Designing a minibinder against the UPF0301 protein EAY65_03525

A tryptophan on a β-strand, flanked by a tyrosine and a leucine, marks the binding site on the UPF0301 protein EAY65_03525 from an Alphaproteobacteria bacterium. The starting design, an 80-residue minibinder, pairs one strand with the target's strands and sets its helices alongside. All structures and outcomes here are computed, judged from the predicted interface rather than measured.

Target: MTGEVFAHSLIYLFAHNPGGAMGVMLNKPLDMVHHATLFQQLGIEFMRDDSDLAVHHGGPVEENRGFVLHSNDYATEDTLVQPSGISVTASMTILRDIARGKGPAQALLGIGYAGWAAGQLEAEIESNYWLTAPASSVIAFYPDDDAKHAMAAKSLGIDMCRYSIHVGHA

Starting design: SPLPASADRVVFPLPFDPDSPEYPDQLIKFMRALLESGAASEDELRRFRARNIDALREALGSDEAVERFFADVRREVREQ

Backbone model:
Amino acid sequence: MTGEVFAHSLIYLFAHNPGGAMGVMLNKPLDMVHHATLFQQLGIEFMRDDSDLAVHHGGPVEENRGFVLHSNDYATEDTLVQPSGISVTASMTILRDIARGKGPAQALLGIGYAGWAAGQLEAEIESNYWLTAPASSVIAFYPDDDAKHAMAAKSLGIDMCRYSIHVGHA
Amino acid sequence: SPLPASADRVVFPLPFDPDSPEYPDQLIKFMRALLESGAASEDELRRFRARNIDALREALGSDEAVERFFADVRREVREQ
Repeated sequence: MTGEVFAHSLIYLFAHNPGGAMGVMLNKPLDMVHHATLFQQLGIEFMRDDSDLAVHHGGPVEENRGFVLHSNDYATEDTLVQPSGISVTASMTILRDIARGKGPAQALLGIGYAGWAAGQLEAEIESNYWLTAPASSVIAFYPDDDAKHAMAAKSLGIDMCRYSIHVGHA
Repeated sequence: SPLPASADRVVFPLPFDPDSPEYPDQLIKFMRALLESGAASEDELRRFRARNIDALREALGSDEAVERFFADVRREVREQ
């Protein structure tokens, strides 16, 4: 647990193919990283104080890269649009648009990503280290990060309260 | 078909350690929950059982007990 960066994580997979998988953790906020400080470091002037961009640790790989998960009401040429209602954009353009009040209605910035080598994620699922579920934009952008893992499990009919709090009471 | 592990999905860890000594008992509770929920397909349930047959046999005592477990839970669900 203490050595596991993915403990209690909910990870959105934006790439999964025979060469591997890539995802962003949805529920690991970087409390010490405020988006206004990040925008200042990137040279982006913040036009409005009502922007609400949560900054998360997306994963341990390439922690100098950002991935914005966002609602489908925004797109650029570089946007990956997904049926779930979760879009992914990794360019500076979306950050500038957010700062100007022209961004998507909902957004989450992940710093770095989770990566799996070829066959690795499949083997870990087969070994019961991971469950998989359909992505949900309602869960991805839910305000309470601590609830997201249990919400995803409940979409499969699993009450995580029974497993996370009281495992072993029998 | 194999377990779909495609993009535009989420992954999250199970609440129990597959390497723990409590794993067989936790697995039984989990399998009952999956069967009762109806959330997993028959193919998913079949593959999950196959992956975990040794742990299920350990928890239930025999292959026949494993078969009875799945038959009994399915009957109980249908009779709800």

Edited residues are the binder's, and the residues they contact are the target's. Each variant is built on and compared with the current lead, initially the starting design.

1. In D8->K + F30->K + F48->M, the original D8 hydrogen-bonds to Y12 and S84, F30 lies against L131 and I158, and F48 against N128. The variant comes out behind in the prediction and is dropped. No reliable pose emerges, so explanation is tentative: lysine probably suits neither aspartate's polar niche nor a hydrophobic patch.

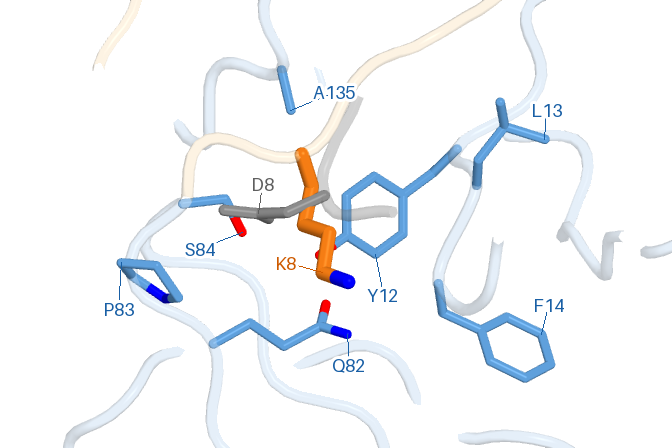
D8->K near target Y12, Q82 and S84, with the old side chain gray, the new one orange and target residues blue. In every panel, a dashed line is a polar contact in that particular model; only those that persist from model to model count as bonds in the text.

2. S6->L + V11->I + F30->L alters a serine grazing H16, a valine among target I11, L13, W116, W130 and T132, and the phenylalanine on L131 and I158. The modelled interface improves, making this the current lead. L6 rests on H16 and hydrogen-bonds to it through the backbone, while positions 11 and 30 keep their partners. Binder L14 also gains backbone pairing with Y129, though some backbone bonds elsewhere disappear. Fuller hydrophobic packing may contribute.

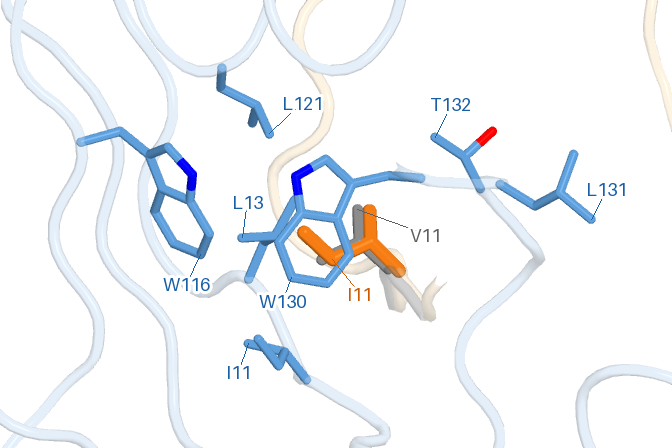
V11->I among target I11, L13, W116 and W130.

3. Before I11->L + F16->Y + L34->V + S37->F, position 11 occupies the tryptophan pocket, F16 touches Y163, L34 touches L156, and S37 hydrogen-bonds to the L156 backbone. Computed binding goes down, and the lead stands. The pose shifts: L11 loses side-chain contact with target I11, Y16 leaves Y163, and F37 meets K154 without serine's hydrogen bond. With so much moving, no single cause stands out.

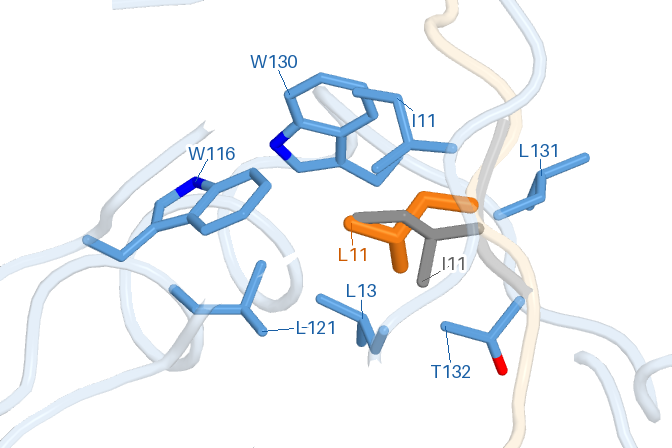
I11->L beside target I11, L13, W116 and W130.

4. L3->F + A40->Q replaces a leucine on E122 and an alanine with no stable partner. The pair is predicted to be beneficial and is carried forward. F3 spreads across E122, I125 and E126, and Q40 hydrogen-bonds to the T132 backbone. Either the broad ring or the longer polar side chain could explain the gain.

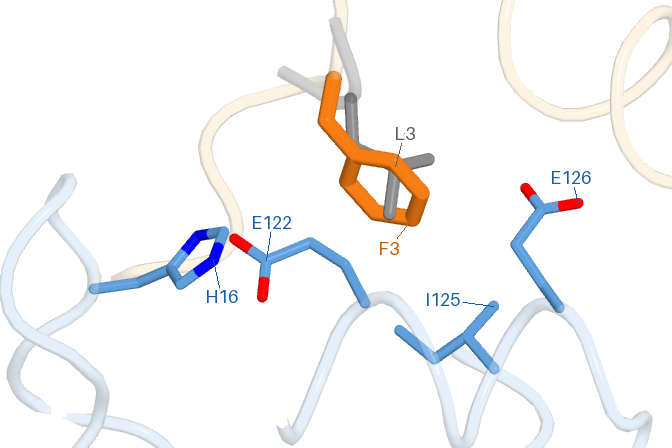
L3->F near target E122, I125 and E126.

5. L6->W + I11->Y + P13->F + K29->I changes the leucine on H16 and T132, the pocket isoleucine, a proline on W130 and a lysine brushing Y163. By the model, this variant is far less likely to bind, and it is discarded. It has no dependable pose; large aromatic rings may crowd the strand pairing.

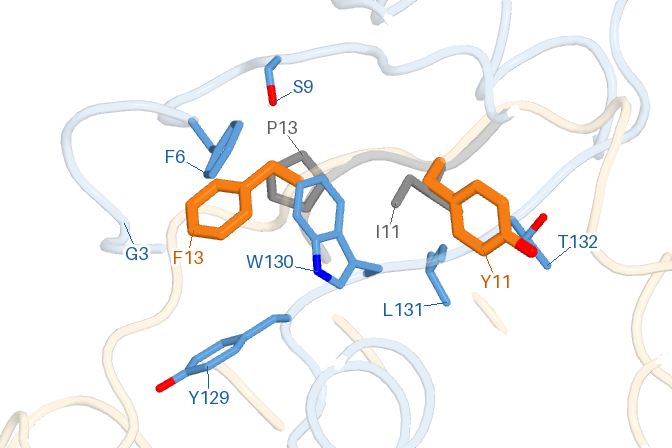
I11->Y and P13->F near target Y129, W130 and T132.

6. D8->L + A39->V exchanges the aspartate bonded to Y12 and S84, and an alanine on P134. The modelled interface deteriorates sharply, leaving the lead unchanged. L8 keeps backbone pairing with L13 and touches Q82, P83 and S84, while V39 adds L156. Leucine resembles aspartate in size but cannot accept side-chain hydrogen bonds, whose loss is the likely cost.

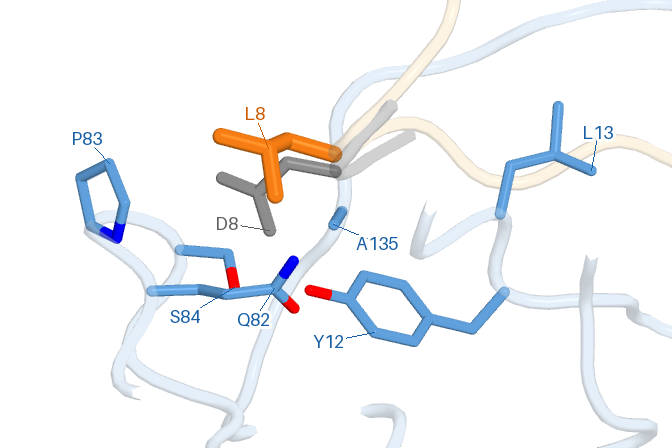
D8->L near target Y12, Q82, P83 and S84.

7. I11->L + F12->I + P13->R + Q40->A involves the pocket isoleucine, a phenylalanine enclosed by L10, L131, H149, A152, A153 and L156, the proline on W130, and the glutamine bonded to T132. The combination is predicted to be deleterious and is not kept. R13 gains contacts from F6 to S9, but A40 loses its bond and I12 packs against only H149 and A152. Isoleucine probably underfills the ring's cavity.

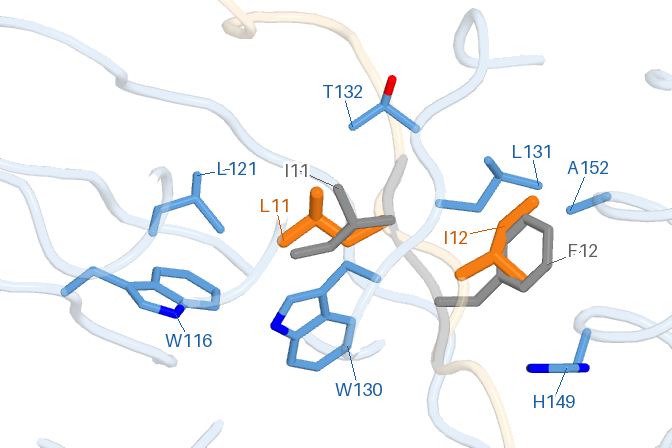
F12->I and I11->L among target W116, W130, L131, H149 and A152.

8. In F3->L + K29->G, the outgoing ring covers E122, I125 and E126, and the lysine scarcely reaches Y163. Computed binding is essentially unchanged, so the lead stays. L3 retains only E122, and G29 remains marginal. The ring's extra contacts apparently count for little.

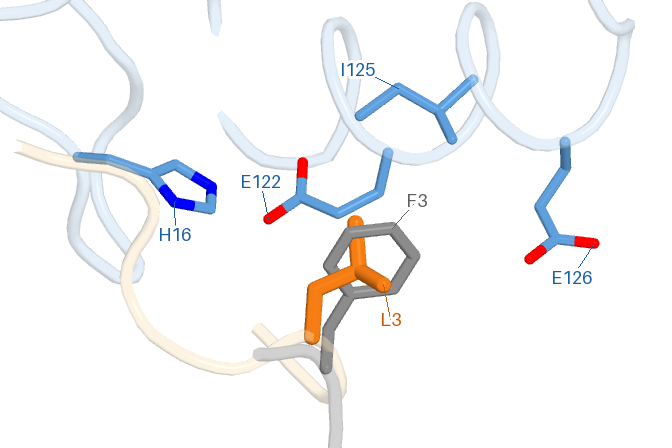
F3->L near target E122, I125 and E126.

9. A5->V + E22->D + L30->F + L34->Y changes an alanine skimming H16, a glutamate without steady contact, and leucines on L131 and I158 (L30) and on L156 (L34). This variant falls behind in the prediction and is set aside. F30 keeps its partners and Y34 adds L131, but binder F16 loses Y163 and Q40 its bond to T132. The bulkier rings may displace neighbouring contacts.

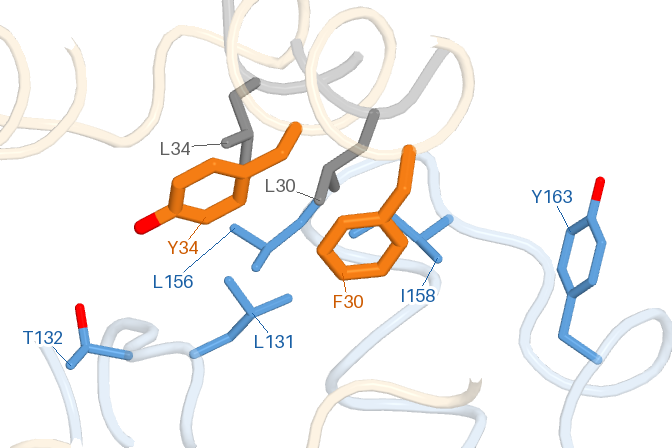
L30->F and L34->Y near target L131, L156 and I158.

10. L6->T + R9->F replaces the leucine on H16 and T132, and an arginine that pairs with the L13 backbone and lies against A133. Computed binding drops steeply; the lead is retained. T6 moves to L80, F9 packs on L13 and T132, and binder F3 loses I125 and E126. The binder's N-terminal segment seems to be rerouted, which either edit could cause.

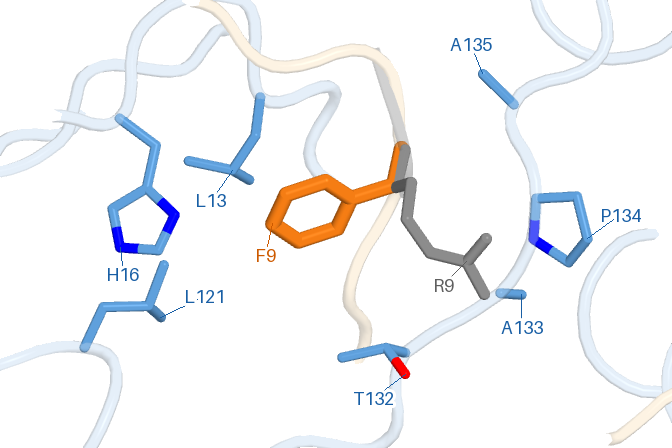
R9->F near target L13, T132 and A133.

11. I11->L + L14->F + Q40->A alters the pocket isoleucine, a leucine on N128 and L131 that pairs with the Y129 backbone, and the glutamine bonded to T132. The set is predicted to be neutral and is not adopted. L11 reaches L121, F14 adds packing on Y129, and A40 loses its bond. Barring compensation, leucine at 11 and alanine at 40 look tolerable, which points to the other edits in variants 3 and 7.

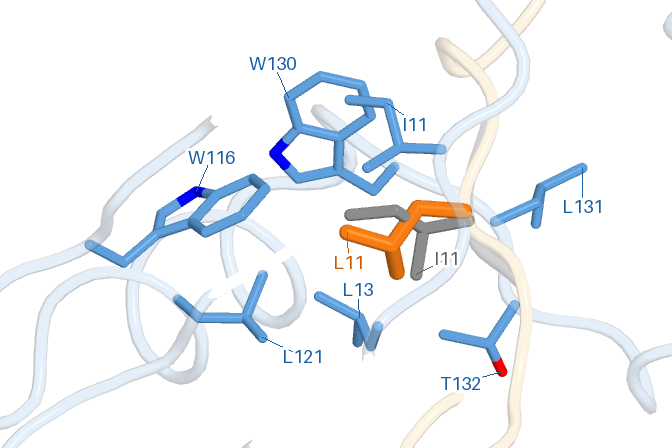
I11->L among target L13, W116, L121 and W130.

12. Before L6->I + R9->N + Y23->K + Q26->N, L6 holds H16 and T132, R9 lies on A133, Y23 hydrogen-bonds to N128, and Q26 touches Y163. The variant comes out far behind in the prediction and is dropped. K23 and N26 make no steady contacts, I6 moves to L80, N9 meets L13 and T132, and binder F3 leaves E122, I125 and E126. The resemblance to variant 10 implicates β-branching at 6 or the loss of R9.

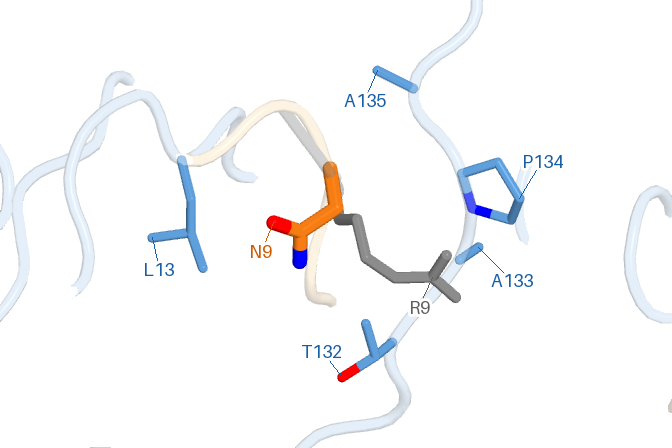
R9->N near target L13, T132 and A133.

13. A7->K + L14->S + L27->M + R47->A changes an alanine on A15, the leucine on N128 and L131, a leucine without steady contact and an arginine grazing E126. The result is more likely to bind, by the model, and becomes the current lead. K7 lies against L80, S14 keeps L131 and the Y129 backbone pairing, and neither M27 nor A47 engages the target. These contacts do not clearly explain the gain.

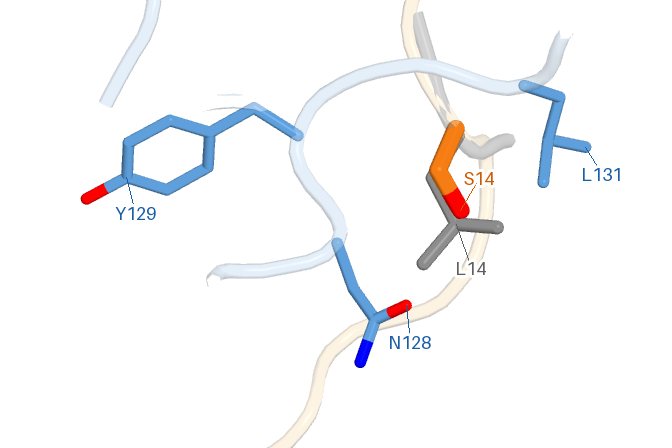
L14->S beside target N128, Y129 and L131.

14. F3->L + A39->V edits the ring now on E122 and I125, and the alanine on P134. The modelled interface holds level, and the lead stays. L3 keeps only E122, while V39 still touches P134. Valine appears acceptable here, strengthening the case against D8->L in variant 6.

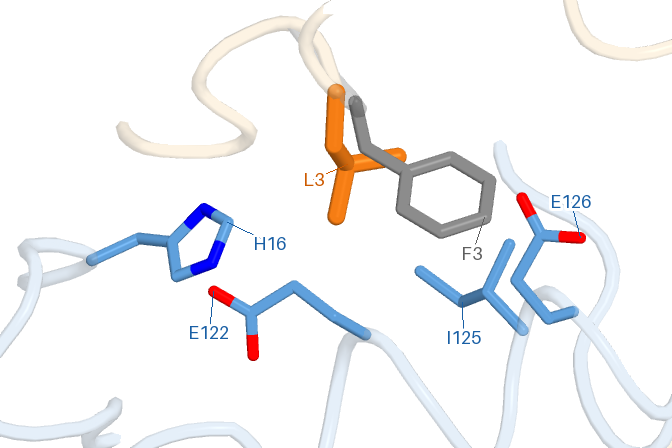
F3->L near target H16, E122 and I125.

15. F3->L + A39->G starts from the same ring on E122 and I125 and alanine on P134. Computed binding hardly moves, and the edits are not kept. L3 holds both partners, whereas G39 only skims P134, suggesting that this contact contributes little.

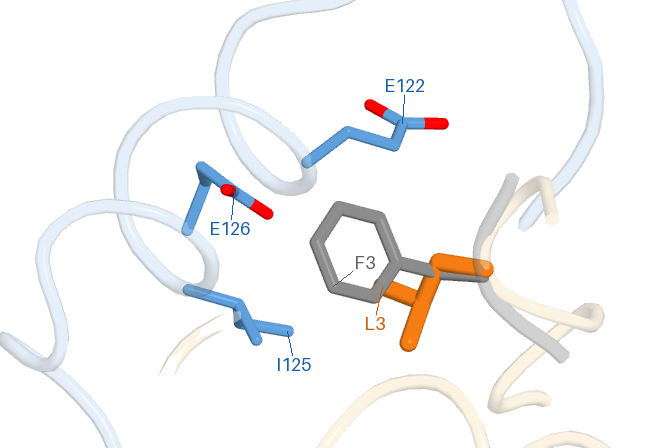
F3->L beside target E122, I125 and E126.

16. P4->I + A50->R replaces a proline just reaching H16 and a helical alanine without a steady partner. The variant comes out ahead in the prediction and takes the lead. R50 forms a salt bridge with E126, and binder F3 gains N17 and P18, though I4 itself remains peripheral. Charge complementarity is a plausible cause, but removing proline may also let the N-terminus settle differently.

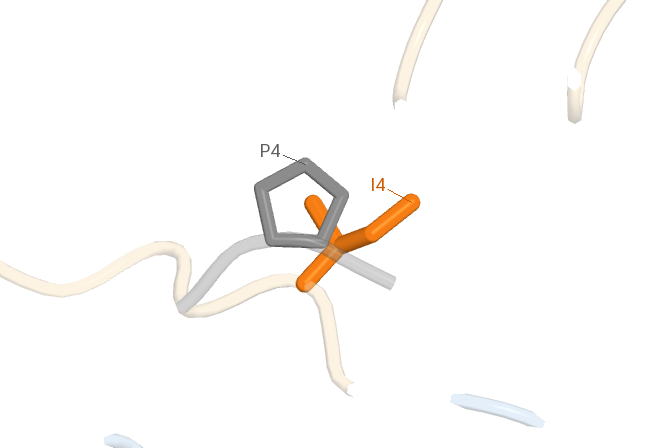
P4->I, with no target residue close enough to be drawn.

Variant 16 is the best design overall, with a confidently modelled interface and predicted binding far better than the start's. It carries the edits of variants 2, 4, 13 and 16.

Final design: SPFIALKDRVIFPSPFDPDSPEYPDQMIKLMRALLESGAQSEDELRAFRRRNIDALREALGSDEAVERFFADVRREVREQ

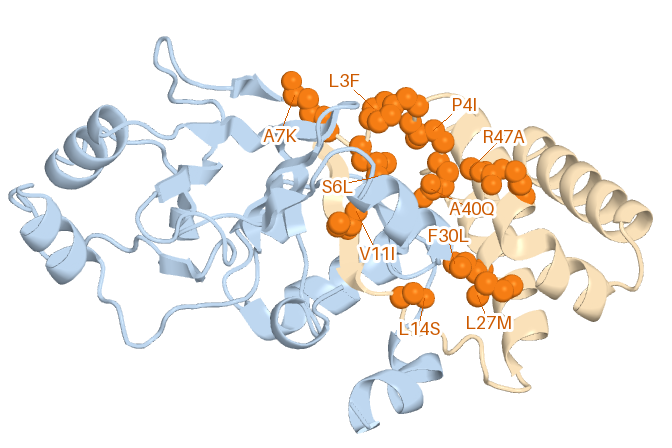
The final complex, with the target pale blue, the binder pale orange and side chains that differ from the start as orange spheres.

The predictions favor a binder whose residues 8 to 14 pair backbones with the target around I11, L13, Y129, L131 and A133. This segment appears to need aspartate at 8 for Y12 and S84, an aliphatic side chain at 11 against W116 and W130, and phenylalanine at 12 between L131 and the helix bearing H149 and L156. Around it, the models favor keeping L6 on H16 together with R9, leucines at 30 and 34 against I158 and L156, polar partners for N128 at 23, 51 and 52, and arginine at 50 opposite E126. Positions 3, 14 and 39 look permissive. Although the edits were only tested in combination, the predictions argue against replacing D8, shrinking F12, changing L6 and R9 together, or crowding positions 11, 13, 30 and 34 with aromatic rings.